# Mutating a minibinder against a gammaproteobacterial DNA 3'-5' helicase

Target helicase sequence: MLNYFGEYRDKPCGNCDICLDPPKRFDATEEARKALSCVYRVNQNFGIGYVVEVLRGMQNIRIREHGHDKITTYGIGRDHSHDYWVSIFRQLIHKGMLYQNITRNSTLQLTEEARPLLRGEMNIELAVPRLDTAARAAKSDKLSGKNYDKKLFAKLRKLRKSIADDEGLPPYVVFSDATLIDMAEIMPTSYGEMLAVNGVGQRKLEKYADPFLDLIQEHLTYHG

Starting binder sequence: QPRLTDTQEELLFYFEQEYGVDIRDIRALERLRRELAAAGRRSPLAGKLAEKLAAIIRILRAQQ

Every structure and binding outcome described here is predicted by computation, not measured.

## Thr7Val, Gln17Trp and Ser43Asn

With Thr7Val, Gln17Trp and Ser43Asn, computed binding goes down sharply. In the binder's first helix, Thr7 originally rests against target Leu195 and Gln17 against target Met58; binder Ser43, in a loop, has no regular partner. The mutant cannot be placed reliably, and no single mutation can be blamed.

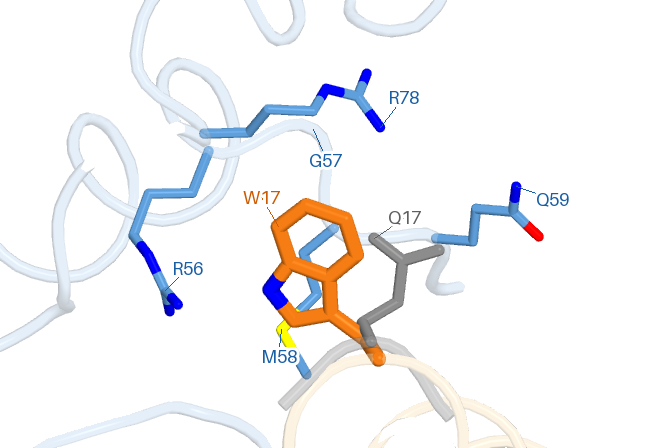
Gln17Trp with target Arg56, Met58 and Gln59, showing the old side chain gray, the new one orange and target residues blue. Throughout, dashed lines are the polar contacts of just the one model drawn; a bond that most other predictions lack is treated as absent in the text.

## Glu18Gly

Glu18Gly gives a poorer predicted binder than the starting design. It removes the first helix's salt bridge to target Arg56, and the binding mode becomes uncertain. Losing that charge pair is a likely cause, though glycine may also loosen the helix.

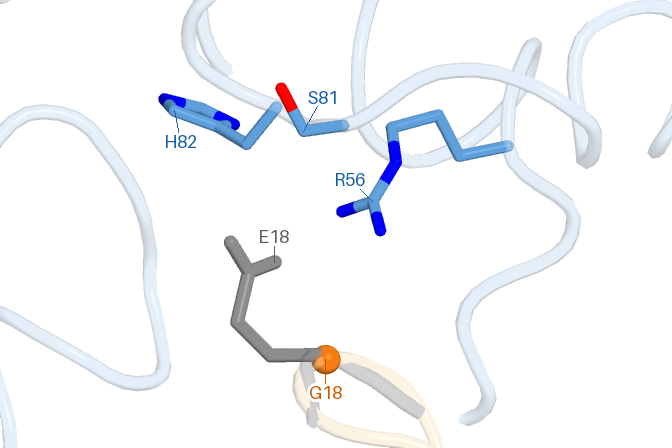
Glu18Gly laid onto the earlier pose, with target Arg56, Ser81 and His82.

## Phe13Val, Arg42Glu and Lys48Met

Together, Phe13Val, Arg42Glu and Lys48Met make a much poorer predicted binder. The binder's Phe13 and Arg42 only graze the target, but Lys48, in its third helix, pairs with target Asp182 and lies against Ile186 and Ala196. Methionine cannot supply that charge, which may contribute to the lack of a convincing complex.

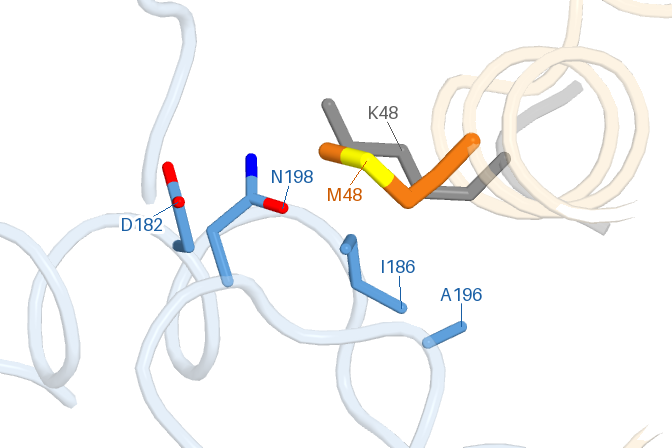
Lys48Met with target Asp182, Ile186 and Ala196.

## Leu11Asp

Computed binding falls steeply with Leu11Asp. The first-helix leucine makes a hydrophobic contact with target Leu195, while the mutant finds no dependable placement. Burying a carboxylate against a nonpolar side chain is costly, which probably explains the drop.

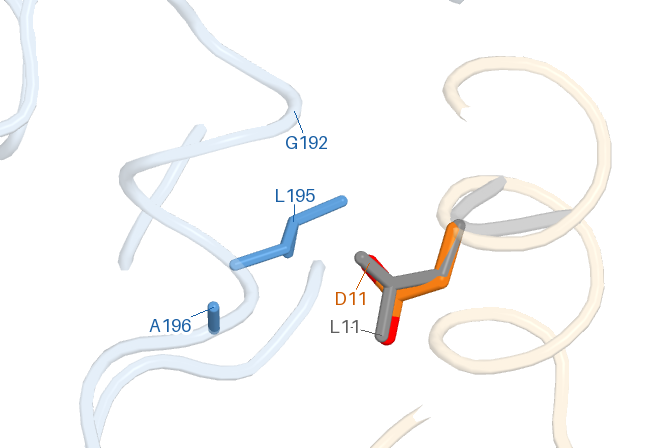
Leu11Asp overlaid on the earlier pose, with target Gly192, Leu195 and Ala196.

## Lys48Arg

Lys48Arg raises computed binding, and this mutant becomes the working design. Arginine keeps the salt bridge to target Asp182 and the packing against Ile186 and Ala196, and adds a hydrogen bond to the Ala196 backbone. Its broad guanidinium group has several hydrogen-bond donors, plausibly letting it serve both polar partners at once.

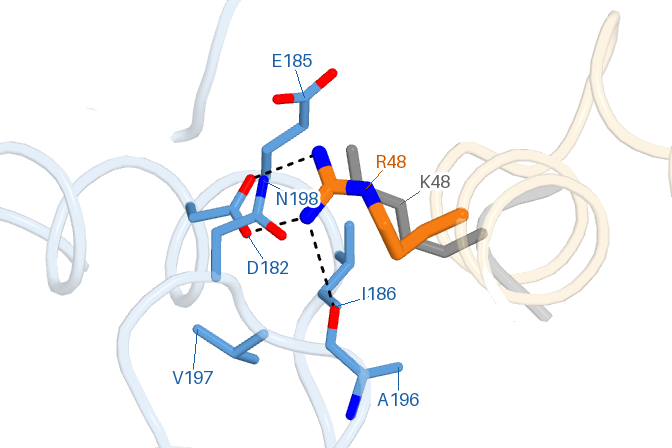
Lys48Arg with target Asp182, Ile186 and Ala196.

## Phe13Tyr, Gln17Glu and Leu45Val

The mutant carrying Phe13Tyr, Gln17Glu and Leu45Val is a poorer predicted binder than the working design. Binder Gln17 hydrogen-bonds to the target's Gly57 backbone and lies against Met58 and Gln59; glutamate only brushes that region. Binder Tyr13 has no consistent contact, while Val45 retains target Ile186 and Glu193. Elsewhere, binder Glu10 loses a hydrogen bond to target Ile61, and binder Tyr14 leaves target Glu193, suggesting a loosened first helix.

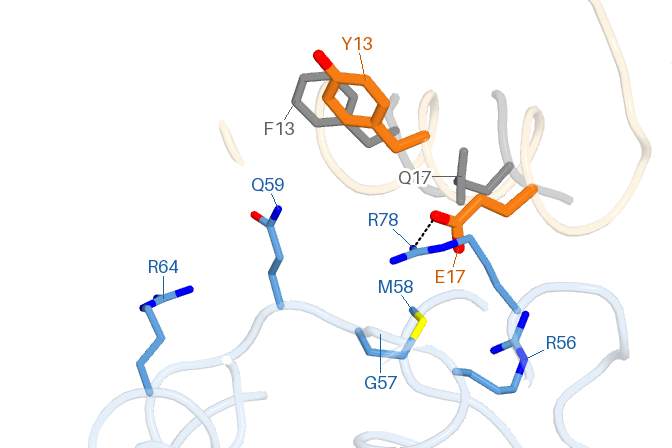
Gln17Glu and Phe13Tyr with target Gly57, Met58 and Gln59.

## Glu10Leu, Leu11Val and Arg48Trp

Combining Glu10Leu, Leu11Val and Arg48Trp sends computed binding far down. The mutations remove the charges that pair with target Arg64 and Asp182 and shorten a side chain touching target Leu195. No reliable complex emerges, and any of these losses could contribute.

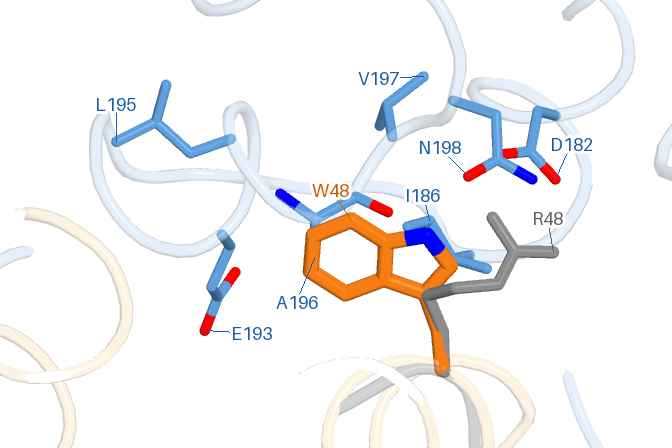
Arg48Trp laid onto the earlier pose, with target Asp182, Ile186 and Ala196.

## Thr7Ala, Glu10Asn and Pro44Arg

Computed binding goes up with Thr7Ala, Glu10Asn and Pro44Arg, and all three are carried forward. Binder Ala7 touches target Leu195 more lightly than threonine does. Binder position 10 trades its contacts, including the salt bridge to target Arg64, for a hydrogen bond to target Gln202, which binder Asp6 now also meets. In the binder's third helix, Arg44 forms a salt bridge with target Glu185 that proline cannot offer. The new polar contacts may outweigh those lost, but their contributions cannot be separated.

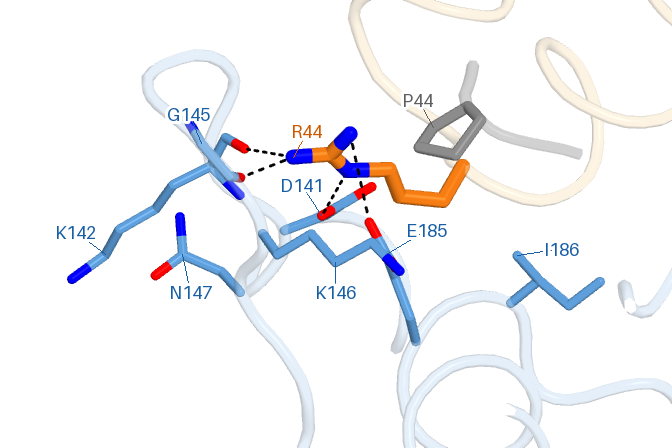
Pro44Arg with target Asp141, Glu185 and Ile186.

## Gln17Glu

On its own, Gln17Glu yields a far poorer predicted binder. Contact with target Met58 disappears, the binder shifts, and its Glu18 loses the salt bridge to target Arg56. Glutamate is nearly glutamine's shape, so the added charge or missing amide donor is the likely problem.

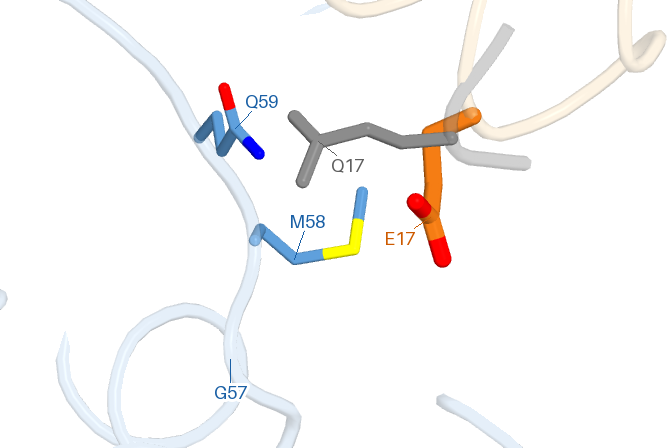
Gln17Glu with target Gly57, Met58 and Gln59.

## Asp6Thr, Leu11Trp and Glu18Val

Asp6Thr, Leu11Trp and Glu18Val lower computed binding greatly. The original residues meet target Gln202, Leu195 and Arg56, respectively, whereas the mutant's position is unresolved. Valine cannot form the salt bridge, and tryptophan may be too bulky for leucine's place.

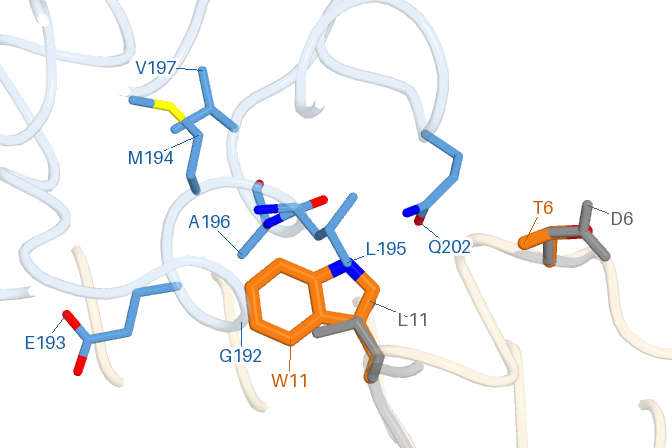
Leu11Trp and Asp6Thr overlaid on the earlier pose, with target Leu195 and Gln202.

## Glu18Tyr

A large fall in computed binding follows Glu18Tyr. The salt bridge to target Arg56 is gone, and the ring finds no lasting contact in exchange. Taken with the glycine and valine mutants, this suggests that the position needs its negative charge.

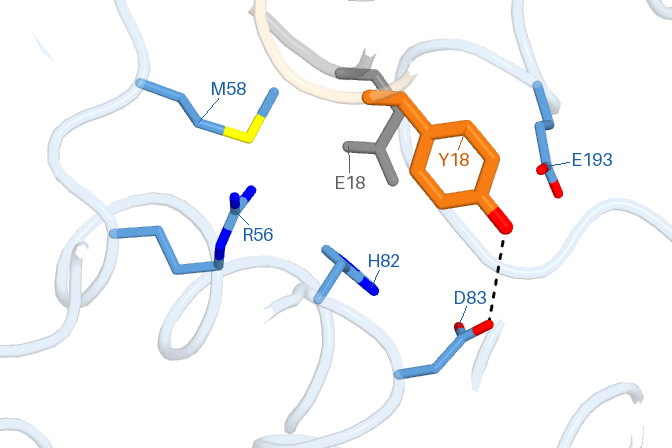
Glu18Tyr with target Arg56, Met58 and His82.

## Asn10Val, Arg44Glu and Arg48Tyr

With Asn10Val, Arg44Glu and Arg48Tyr, the design is a much poorer predicted binder. These mutations remove the groups that bond to target Gln202, Glu185 and Asp182, leaving no trustworthy arrangement. Binder Glu44 may also repel target Glu185.

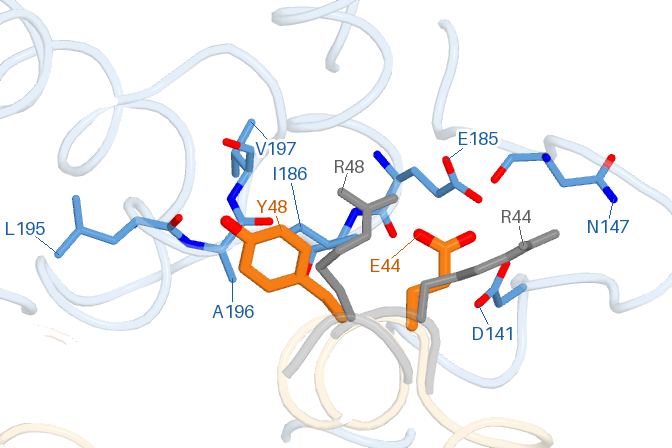
Arg48Tyr and Arg44Glu laid onto the earlier pose, with target Glu185, Ile186 and Ala196.

## Asn10Ser

Asn10Ser makes a better predicted binder and joins the working design. Both side chains hydrogen-bond to target Gln202, so the contacts do not explain the gain. The shorter serine may simply give up less freedom of movement in making that bond.

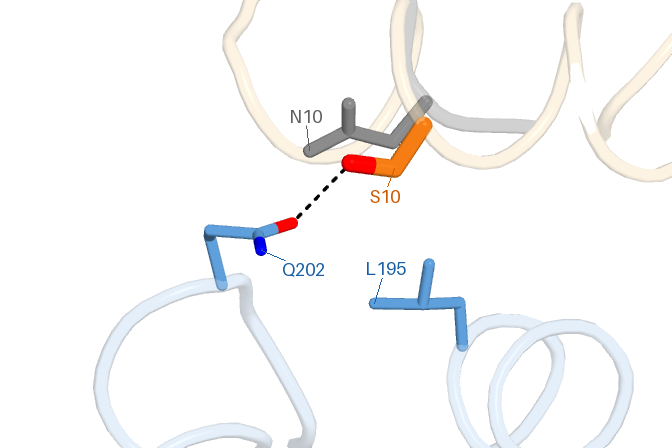
Asn10Ser with target Leu195 and Gln202.

## Asp6Leu, Ala46Gly and Arg48Glu

Computed binding drops sharply under Asp6Leu, Ala46Gly and Arg48Glu. Beforehand, binder Asp6 touches target Gln202, binder Ala46 has no regular partner, and binder Arg48 pairs with target Asp182. The mutant has no clear binding mode. Charge reversal beside Asp182 is a plausible cause, although glycine could also weaken the third helix.

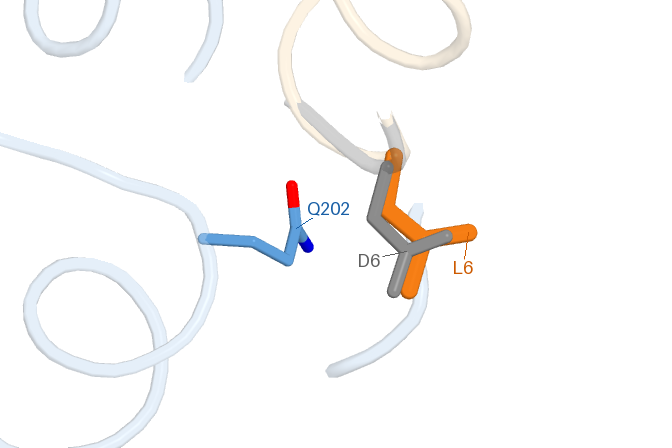
Asp6Leu overlaid on the earlier pose, with target Gln202.

## Gln17Asp

The Gln17Asp mutant is a far poorer predicted binder. Glutamine lies against target Met58 and hydrogen-bonds to the Gln59 backbone. In a shifted complex, aspartate instead forms a salt bridge with target Arg56 and bonds to the His82 backbone. New bonds need not mean improvement: here they apparently fail to compensate for the arrangement they replace.

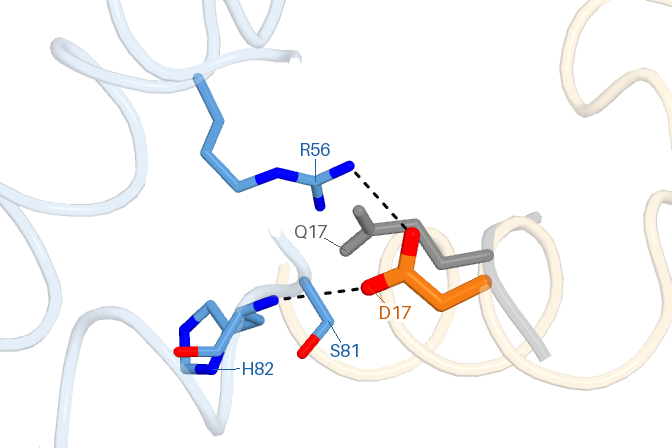
Gln17Asp with target Arg56, Ser81 and His82, the old binder laid onto the new pose.

## Leu4Pro, Phe13Asn and Leu49Phe

Leu4Pro, Phe13Asn and Leu49Phe bring computed binding up, and all enter the working design. Binder positions 4 and 13 have no persistent target contact before or after. In the third helix, Leu49 meets only target Ala196, whereas phenylalanine also covers target Gly192 and Glu193. Meanwhile, binder Arg48 regains target Ile186, and binder Leu11 loses target Gly192. A broad ring lying over small residues is an appealing explanation, but Leu49Phe is not tested alone.

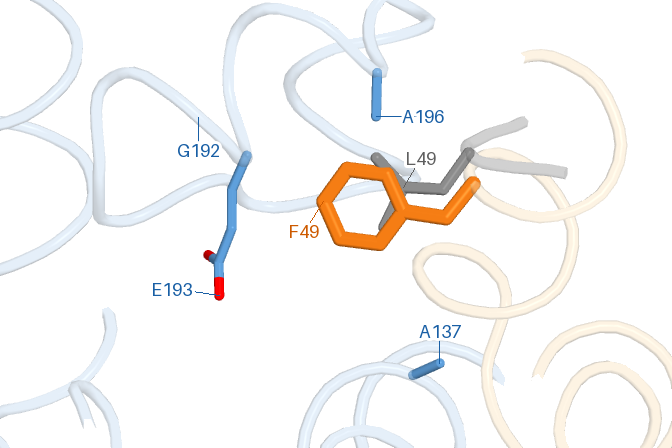
Leu49Phe with target Gly192, Glu193 and Ala196.

## Leu45Ile

Computed binding goes far down with Leu45Ile. This third-helix position still touches target Ile186 and Glu193, though binder Ala7 loses target Gln202. These contacts hardly explain so large a drop. Isoleucine, like the valine tried earlier, branches next to the backbone and may fit this helical site less well.

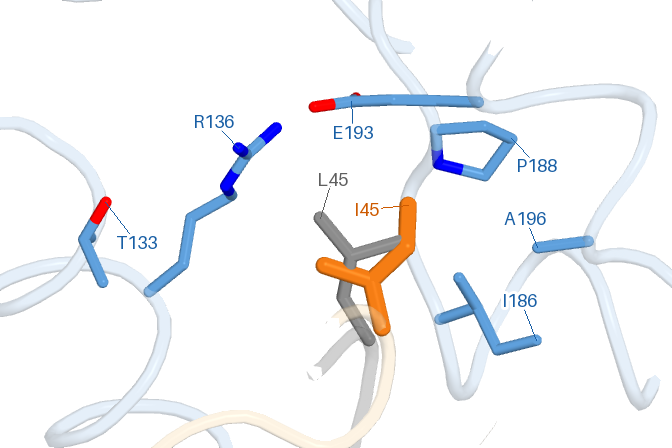
Leu45Ile with target Ile186, Pro188 and Glu193.

## Arg44Ser

Arg44Ser leaves computed binding essentially unchanged, and the working design keeps arginine. Serine replaces the salt bridge to target Glu185 with a hydrogen bond and packing, while binder Arg48 loses its bond to the target's Ala196 backbone. Positive charge thus appears dispensable at position 44.

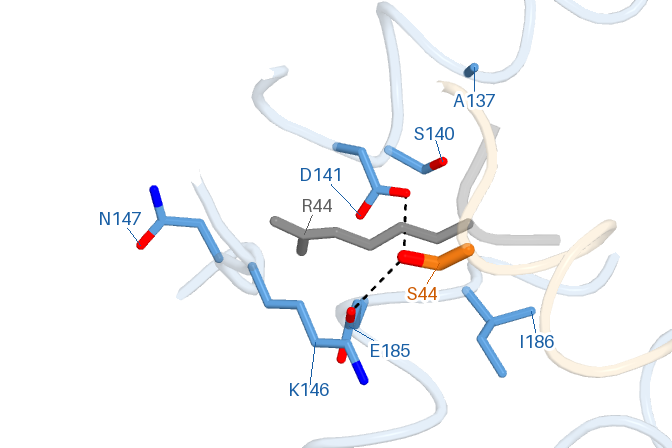
Arg44Ser with target Ser140, Asp141 and Glu185.

## The resulting design

The best design carries Leu4Pro, Thr7Ala, Glu10Ser, Phe13Asn, Pro44Arg, Lys48Arg and Leu49Phe. It is a far better predicted binder than the start, with a confidently modelled interface.

Final sequence: QPRPTDAQESLLNYFEQEYGVDIRDIRALERLRRELAAAGRRSRLAGRFAEKLAAIIRILRAQQ

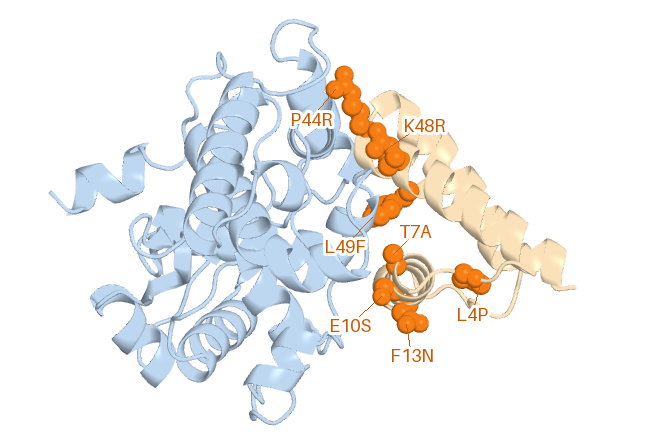
The final complex, with the target pale blue, the binder pale orange and side chains that differ from the start as orange spheres.

## What this target wants from a binder

The predictions favor an interface built from the binder's first and third helices. On the first, they favor acidic Glu18 facing target Arg56, neutral Gln17 against target Met58, and hydrophobic Leu11 against target Leu195. Small, polar Ser10 bonds to target Gln202, which binder Asp6 and Ala7 also touch.

On the third helix, they favor Arg48 linking target Asp182 with the Ala196 backbone, Leu45 against target Ile186 and Glu193, and probably aromatic Phe49 over target Gly192 and Ala196. Either arginine or serine at binder position 44 suits target Glu185. Binder Tyr14 meets target Met58 and Gly192, and binder Lys52 meets target Ala196 and Asn198, but alternatives to both are untested.

The predictions argue against acids at binder positions 11 and 17, removing the charge at 18, and branching near the backbone at 45. They also disfavor losing the positive charge at 48, although that evidence comes only from combined mutations.